The starting design was a 124-residue nanobody, modelled against a sugar transporter from Bacteroidota. It sat mainly on the target's loops and made most of its contacts through CDR3. All the structures here, and every rise, fall or lack of change in binding, are computed rather than measured.

Target sequence: MKKLGLLVATLMITIGAFAQIEAPVKWSYAAKRISPTEAVVFLKATIQPGWHIYSQNVKEGGPIKTSFVFSPSKDFTLVGKAIEPKPTIKFEKAFKMNVSFFEKEVIFQQKIKVKSANAVTVKGKLEYMVCNDLKCLPPEEVSFTVAVGK

Starting nanobody: QVKLEESGGGSVQTGGSLRLTCAASGRTSRINTMGWFRQAPGKEREFVSGISGSGGTTGYADSVKGRFTISRDNAKNTVDLQMNSLKPEDTAIYYCAAKAFASIEPRPGFWYYWGQGTQVTVSS

This is the structural model for those sequences.
């Protein structure tokens, strides 16, 4: 009885701290070398139910688009822009425009030309905004590091 | 990081006027729409007024239309709320808010930069 009461108080403190942090998007990264000179960097967002992030292609005045900035390196060059799958397009009242977005999960793909067969480290930053039907969180910047194996 | 700082709050009698100013600093390129919300004791935060980044679109809550005027100075990154004909019902903490998209959205959940608030008290 007394130990259960202390556990409940401890649990309420932990739950309270956890409840103040909304993190509906998890980013994960991978790479695949497809030849001695070419690789693809995969940037994956896993998105909680009811939340969504936006395409890299969003009209001015709309939500903050997903974007990627790769750190310069002697070991690789970028080939074009990151590729995204076909987004969902819907009119959203909060923006008073049609918006392009992703739910559940999305994988962005950046092709690179690698300068050698050796392992390469790719670093960068991404920015995104996540909303549900009731609110938007502040745009977030996330640093990433991806190893490209031999 | 966007920082919003309110000023101009205080106490006035019914029928008086106050002018609130909100100054934005930091990553102001992340700001399009700015506005004001207010929260009276025991009540939910409610929309007062908003103004788009272009200044071409404004919005007002019905309870303040005709009495309050929002204006914007993009060179100074400031937004002002001129509050005339004040009533005891206008007593609240007034919060500056901002967001990156252009619509005048009255729901507070779609505004994600907030100031700390400034008290406005209107006595009978």

Residues are numbered sequentially along each chain, without an antibody numbering scheme. In the binder's CDR3, A100 lay against target I64, and F101 against target G62, A94, F95 and C136. Binder S103 hydrogen-bonded to the backbone of target A94, while binder A102 and G109 formed backbone hydrogen bonds with target G61 and C136, respectively. Binder F110 and Y112 lined the target loop around C136. From CDR1, R30 made a salt bridge to target E127.

Each variant was compared with the parent sequence, meaning the best design up to that point. All mutations were in the binder.

F110V sent computed binding sharply down. The phenylalanine had rested on target A94 and the stretch from D133 to C136, and with valine no reliable pose emerged. A short, branched side chain probably could not span the surface that the ring had covered.

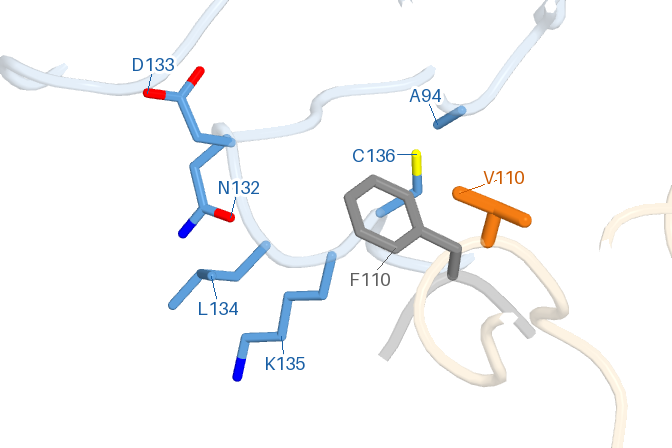
F110V near target A94 and N132 to C136, with the old side chain in gray, the new one in orange and target residues in blue. The close-ups each come from a single predicted structure, whose polar contacts are dashed; only those that persist from model to model count as bonds in the text.

With R30H and A100Y together, computed binding went up. Histidine exchanged the salt bridge to target E127 for a hydrogen bond and added packing against target I64 and P139. Tyrosine kept alanine's contact with I64 and also reached target P63. Rings suit such nonpolar neighbors, so broader packing may explain the gain, though neither mutation can be credited alone. Both entered the parent sequence.

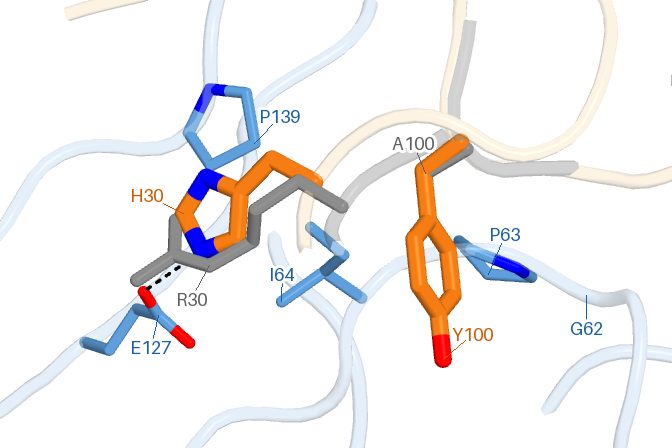
R30H and A100Y with target G62, P63, I64, E127 and P139.

G109W brought a large drop in computed binding. Glycine had hydrogen-bonded to target C136 backbone to backbone, and the tryptophan variant could not be placed with confidence. Glycine needs little room and allows unusual backbone angles, either of which may have mattered at such close range.

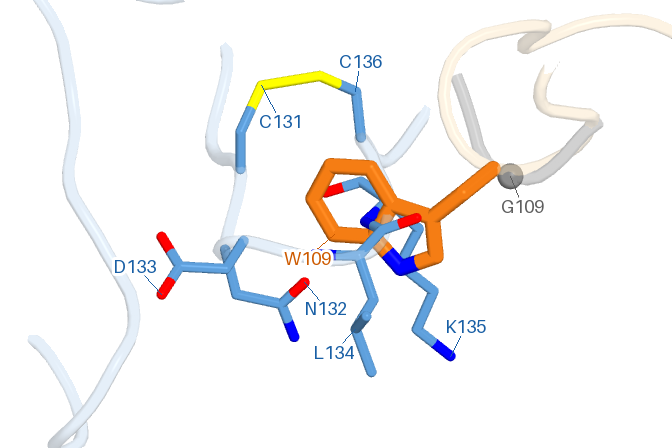
G109W laid onto the parent's pose, beside target C131 to C136.

Computed binding also fell steeply with E105D. The glutamate had only grazed target K93 and A94, yet shortening it by one carbon left no dependable pose. Such faint contacts do not explain the loss.

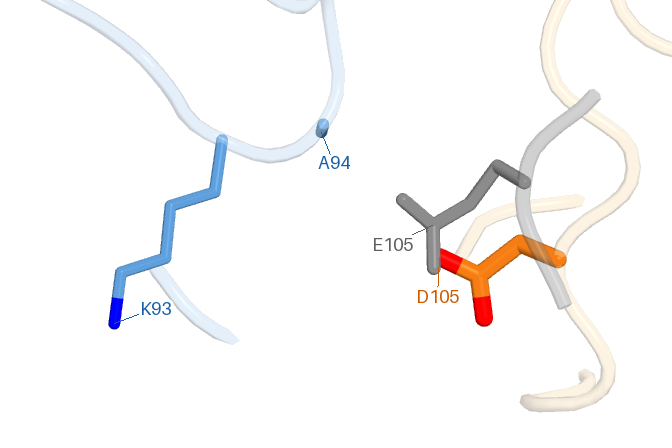
E105D beside target K93 and A94.

For Y112M, computed binding went far down. Tyrosine had lain across target M129 and C136 to P139, a largely nonpolar patch whose prolines offer good surfaces for an aromatic ring. Methionine gave no trustworthy pose, suggesting that a flexible hydrophobic chain was not enough here.

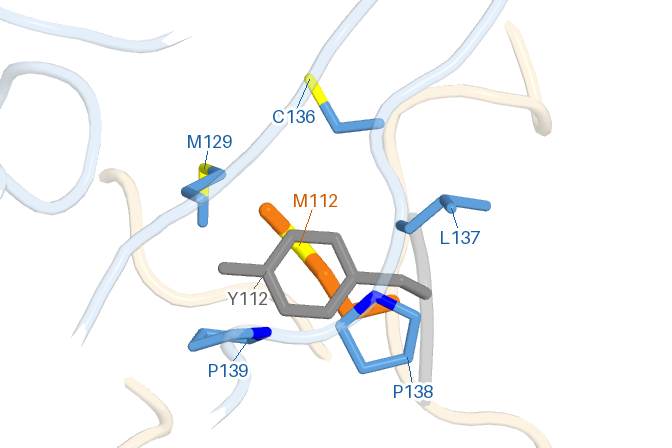
Y112M against target M129 and C136 to P139.

F110M lowered computed binding greatly. Methionine is longer than valine, but it too yielded no credible arrangement in place of the ring's contacts with target A94 and D133 to C136. Taken together, the two substitutions suggest that the broad, flat shape of phenylalanine mattered.

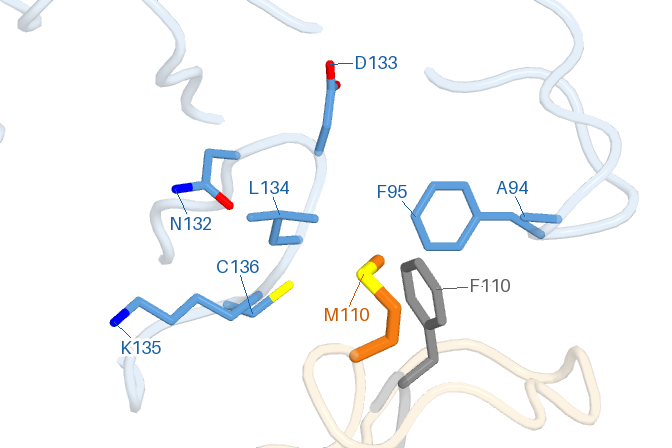
F110M with target A94, F95 and N132 to C136.

R107Q took computed binding down by a wide margin. Arginine had only brushed target K93, A94 and D133, and the glutamine variant had no well-defined pose. The charge may have helped near D133 or supported the shape of CDR3, but the contacts leave the cause open.

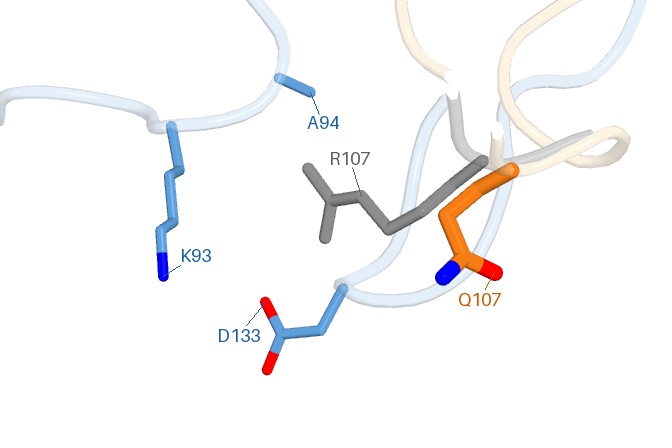
R107Q near target K93, A94 and D133.

When Y100A was combined with Y112F, computed binding dropped heavily. Alanine still touched target I64 but lost P63, and phenylalanine retained the tyrosine's contacts except for target L137. A new salt bridge between binder R27 and target E141 did not make up the difference. Thinner packing at either mutated position could have been responsible.

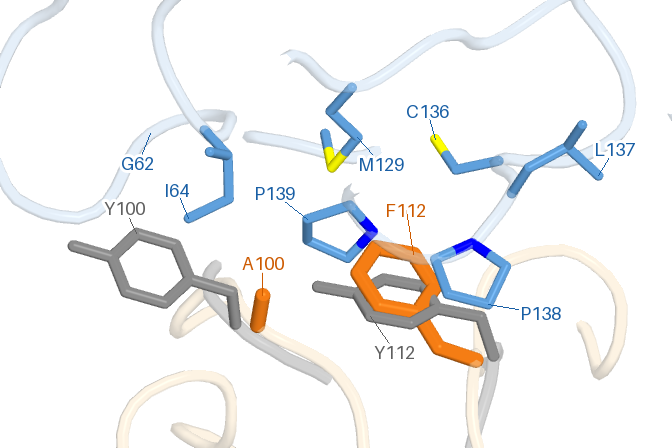
Y100A and Y112F with target G62, I64, M129 and C136 to P139.

A102R raised computed binding. Like alanine, arginine lay against target G61 and kept the backbone hydrogen bond to it, and it added a salt bridge to target E60. A long, positive side chain plausibly suited this acidic spot on the loop. R102 joined H30 and Y100 in the parent sequence.

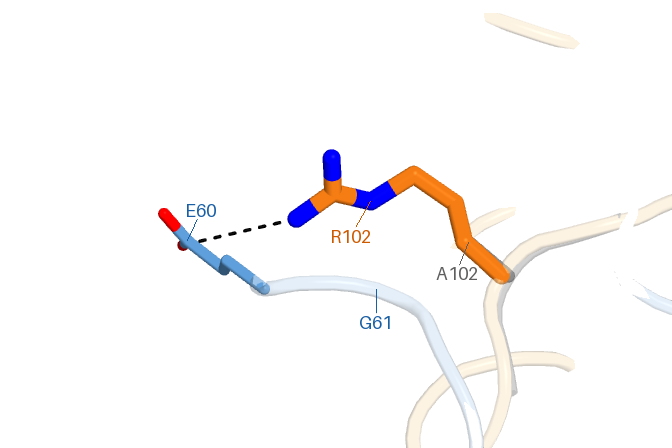
A102R beside target E60 and G61.

The pair H30K and Y100V pushed computed binding far down. Lysine formed a salt bridge with target E127 but gave up histidine's packing on target I64, while valine touched I64 without reaching P63. The two effects could not be separated, but the result again suggested that rings around I64 were worth more than a charge pair from position 30.

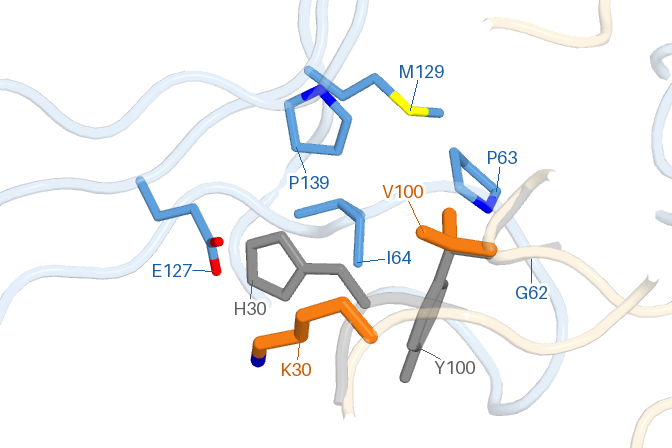
H30K and Y100V with target G62, P63, I64, E127, M129 and P139.

Y112W with Y113E produced a steep fall in computed binding, and the complex could no longer be modelled reliably. Y112 had covered target M129 and C136 to P139, whereas Y113 had only skimmed P138 and P139. Tryptophan may have been too bulky, or glutamate poorly suited to the nonpolar surroundings, or both.

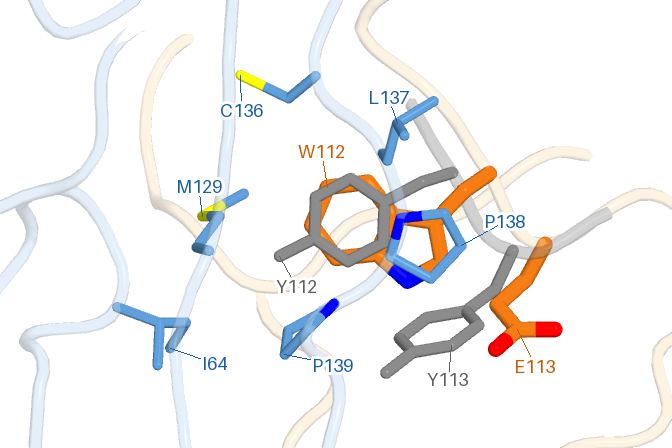
Y112W and Y113E with target I64, M129 and C136 to P139.

Computed binding went sharply down with F101V. In the parent sequence, the ring touched target G62, A94, F95 and M129, tying together three separate stretches of the chain. Valine left the pose uncertain, probably because it was too small to bridge them.

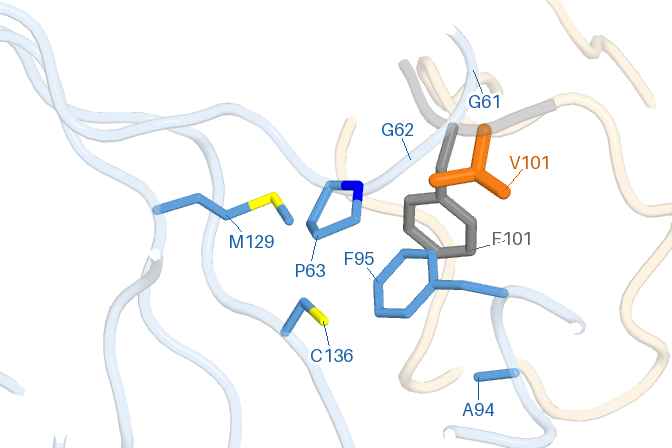
F101V among target G61 to P63, A94, F95, M129 and C136.

Y112F on its own cut computed binding severely. Removing just the hydroxyl from the ring that lay on target M129 and C136 to P139 left no convincing pose, although the earlier double variant containing F112 had kept one. The hydroxyl therefore seemed important, but no hydrogen bond to the target was identified that would explain why.

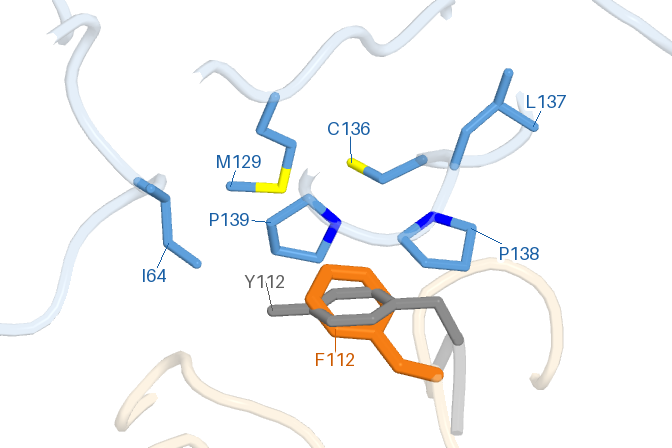
Y112F with target I64, M129 and C136 to P139.

After R102G and G109L were made together, computed binding was far lower. The parent's links to target E60, G61 and C136 gave way to an unresolved pose. Glycine at 102 removed the side chain and may have loosened the loop, while leucine at 109 added bulk where tryptophan had already fared badly. Either could account for the loss.

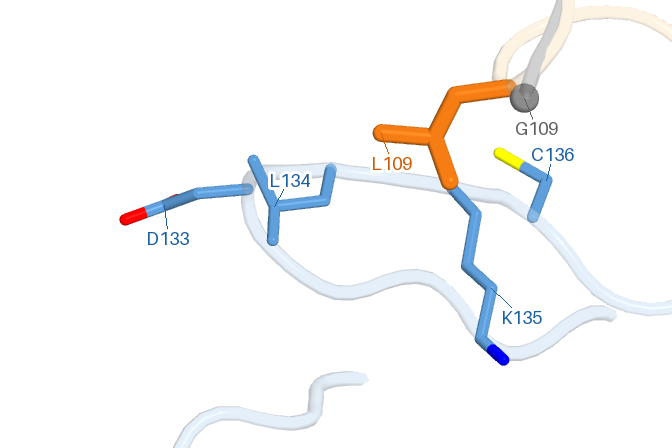
G109L laid onto the parent's pose, beside target D133 to C136.

R102K left computed binding about level. Lysine kept the packing and backbone hydrogen bond with target G61 but showed no salt bridge to E60. That particular bridge was apparently dispensable, and the advantage over alanine may have come from the length or positive charge that both residues share. The parent sequence kept arginine.

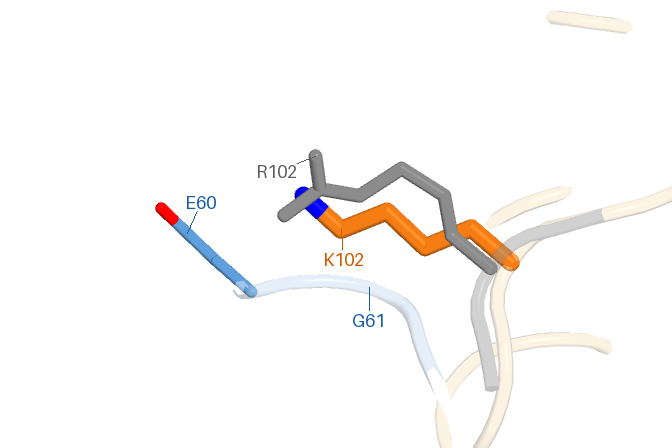
R102K beside target E60 and G61.

S103G drove computed binding a long way down. Serine had hydrogen-bonded to the backbone of target A94 and rested against F95 and K96, whereas glycine made no lasting contact with the target. Lost contact and a more flexible CDR3 were both plausible causes.

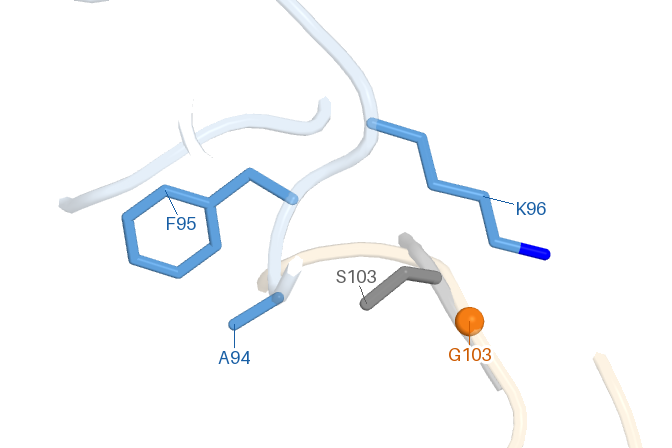
S103G near target A94, F95 and K96.

With S103Y, computed binding rose. Tyrosine gave up serine's hydrogen bond and instead packed against target A94, F95 and K96. An aromatic ring can cover both nonpolar residues and the hydrocarbon part of a lysine. Read alongside the glycine result, this suggested that occupying the surface mattered more than the hydrogen bond. Y103 was carried forward.

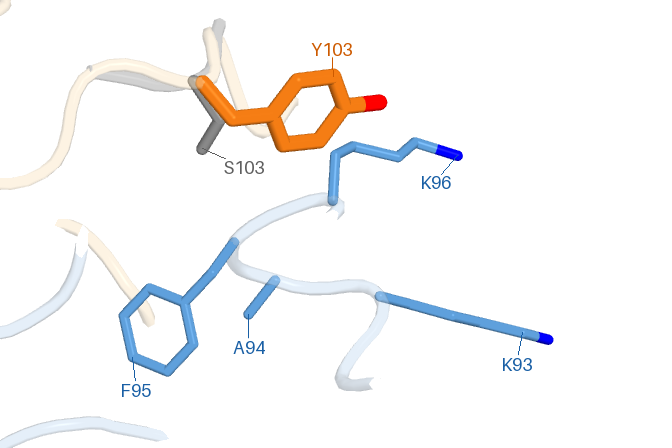
S103Y with target K93 to K96.

The best design overall thus carried R30H, A100Y, A102R and S103Y, and its computed binding was far above that of the starting nanobody.

Final nanobody: QVKLEESGGGSVQTGGSLRLTCAASGRTSHINTMGWFRQAPGKEREFVSGISGSGGTTGYADSVKGRFTISRDNAKNTVDLQMNSLKPEDTAIYYCAAKYFRYIEPRPGFWYYWGQGTQVTVSS

Its interface was predicted with confidence, though some contacts had shifted. Binder R27, never mutated, formed salt bridges with target E127 and E141. Binder Y100 touched I64 without P63, and R102 held G61 without the salt bridge to E60, another reason not to lean on any single modelled contact.

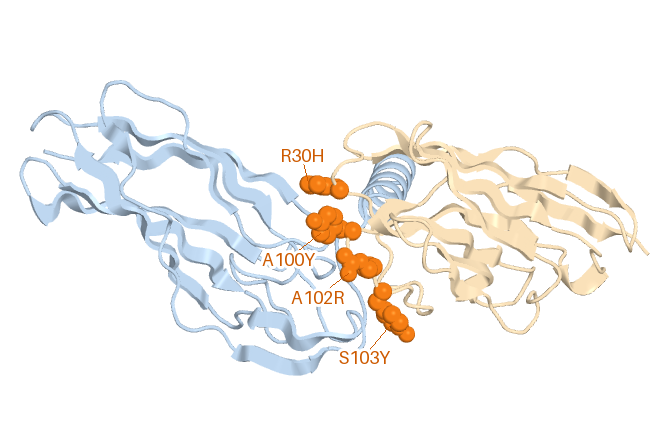
The whole final complex, with the target in pale blue, the binder in pale orange and the side chains that differ from the start as orange spheres.

For this target, the predictions favored a CDR3 rich in aromatic rings. The core was binder F101 between target G62, A94, F95 and M129, binder F110 along target D133 to C136, and binder Y112 over target M129 and C136 to P139, with tyrosine preferred even to phenylalanine at 112. They also favored tyrosine at binder position 103 against target A94 to K96, and H30 with Y100, as a pair, around target I64. Binder position 102 did best with a long, positive side chain beside target E60 and G61, and position 109 with glycine, its backbone bonded to target C136.

The predictions argued against swapping the core rings for valine or methionine, adding bulk at 109, or stripping 103 down to glycine. They also argued against trading ring packing for a salt bridge, and against treating binder E105 and R107 as free to change merely because they hardly touched the target.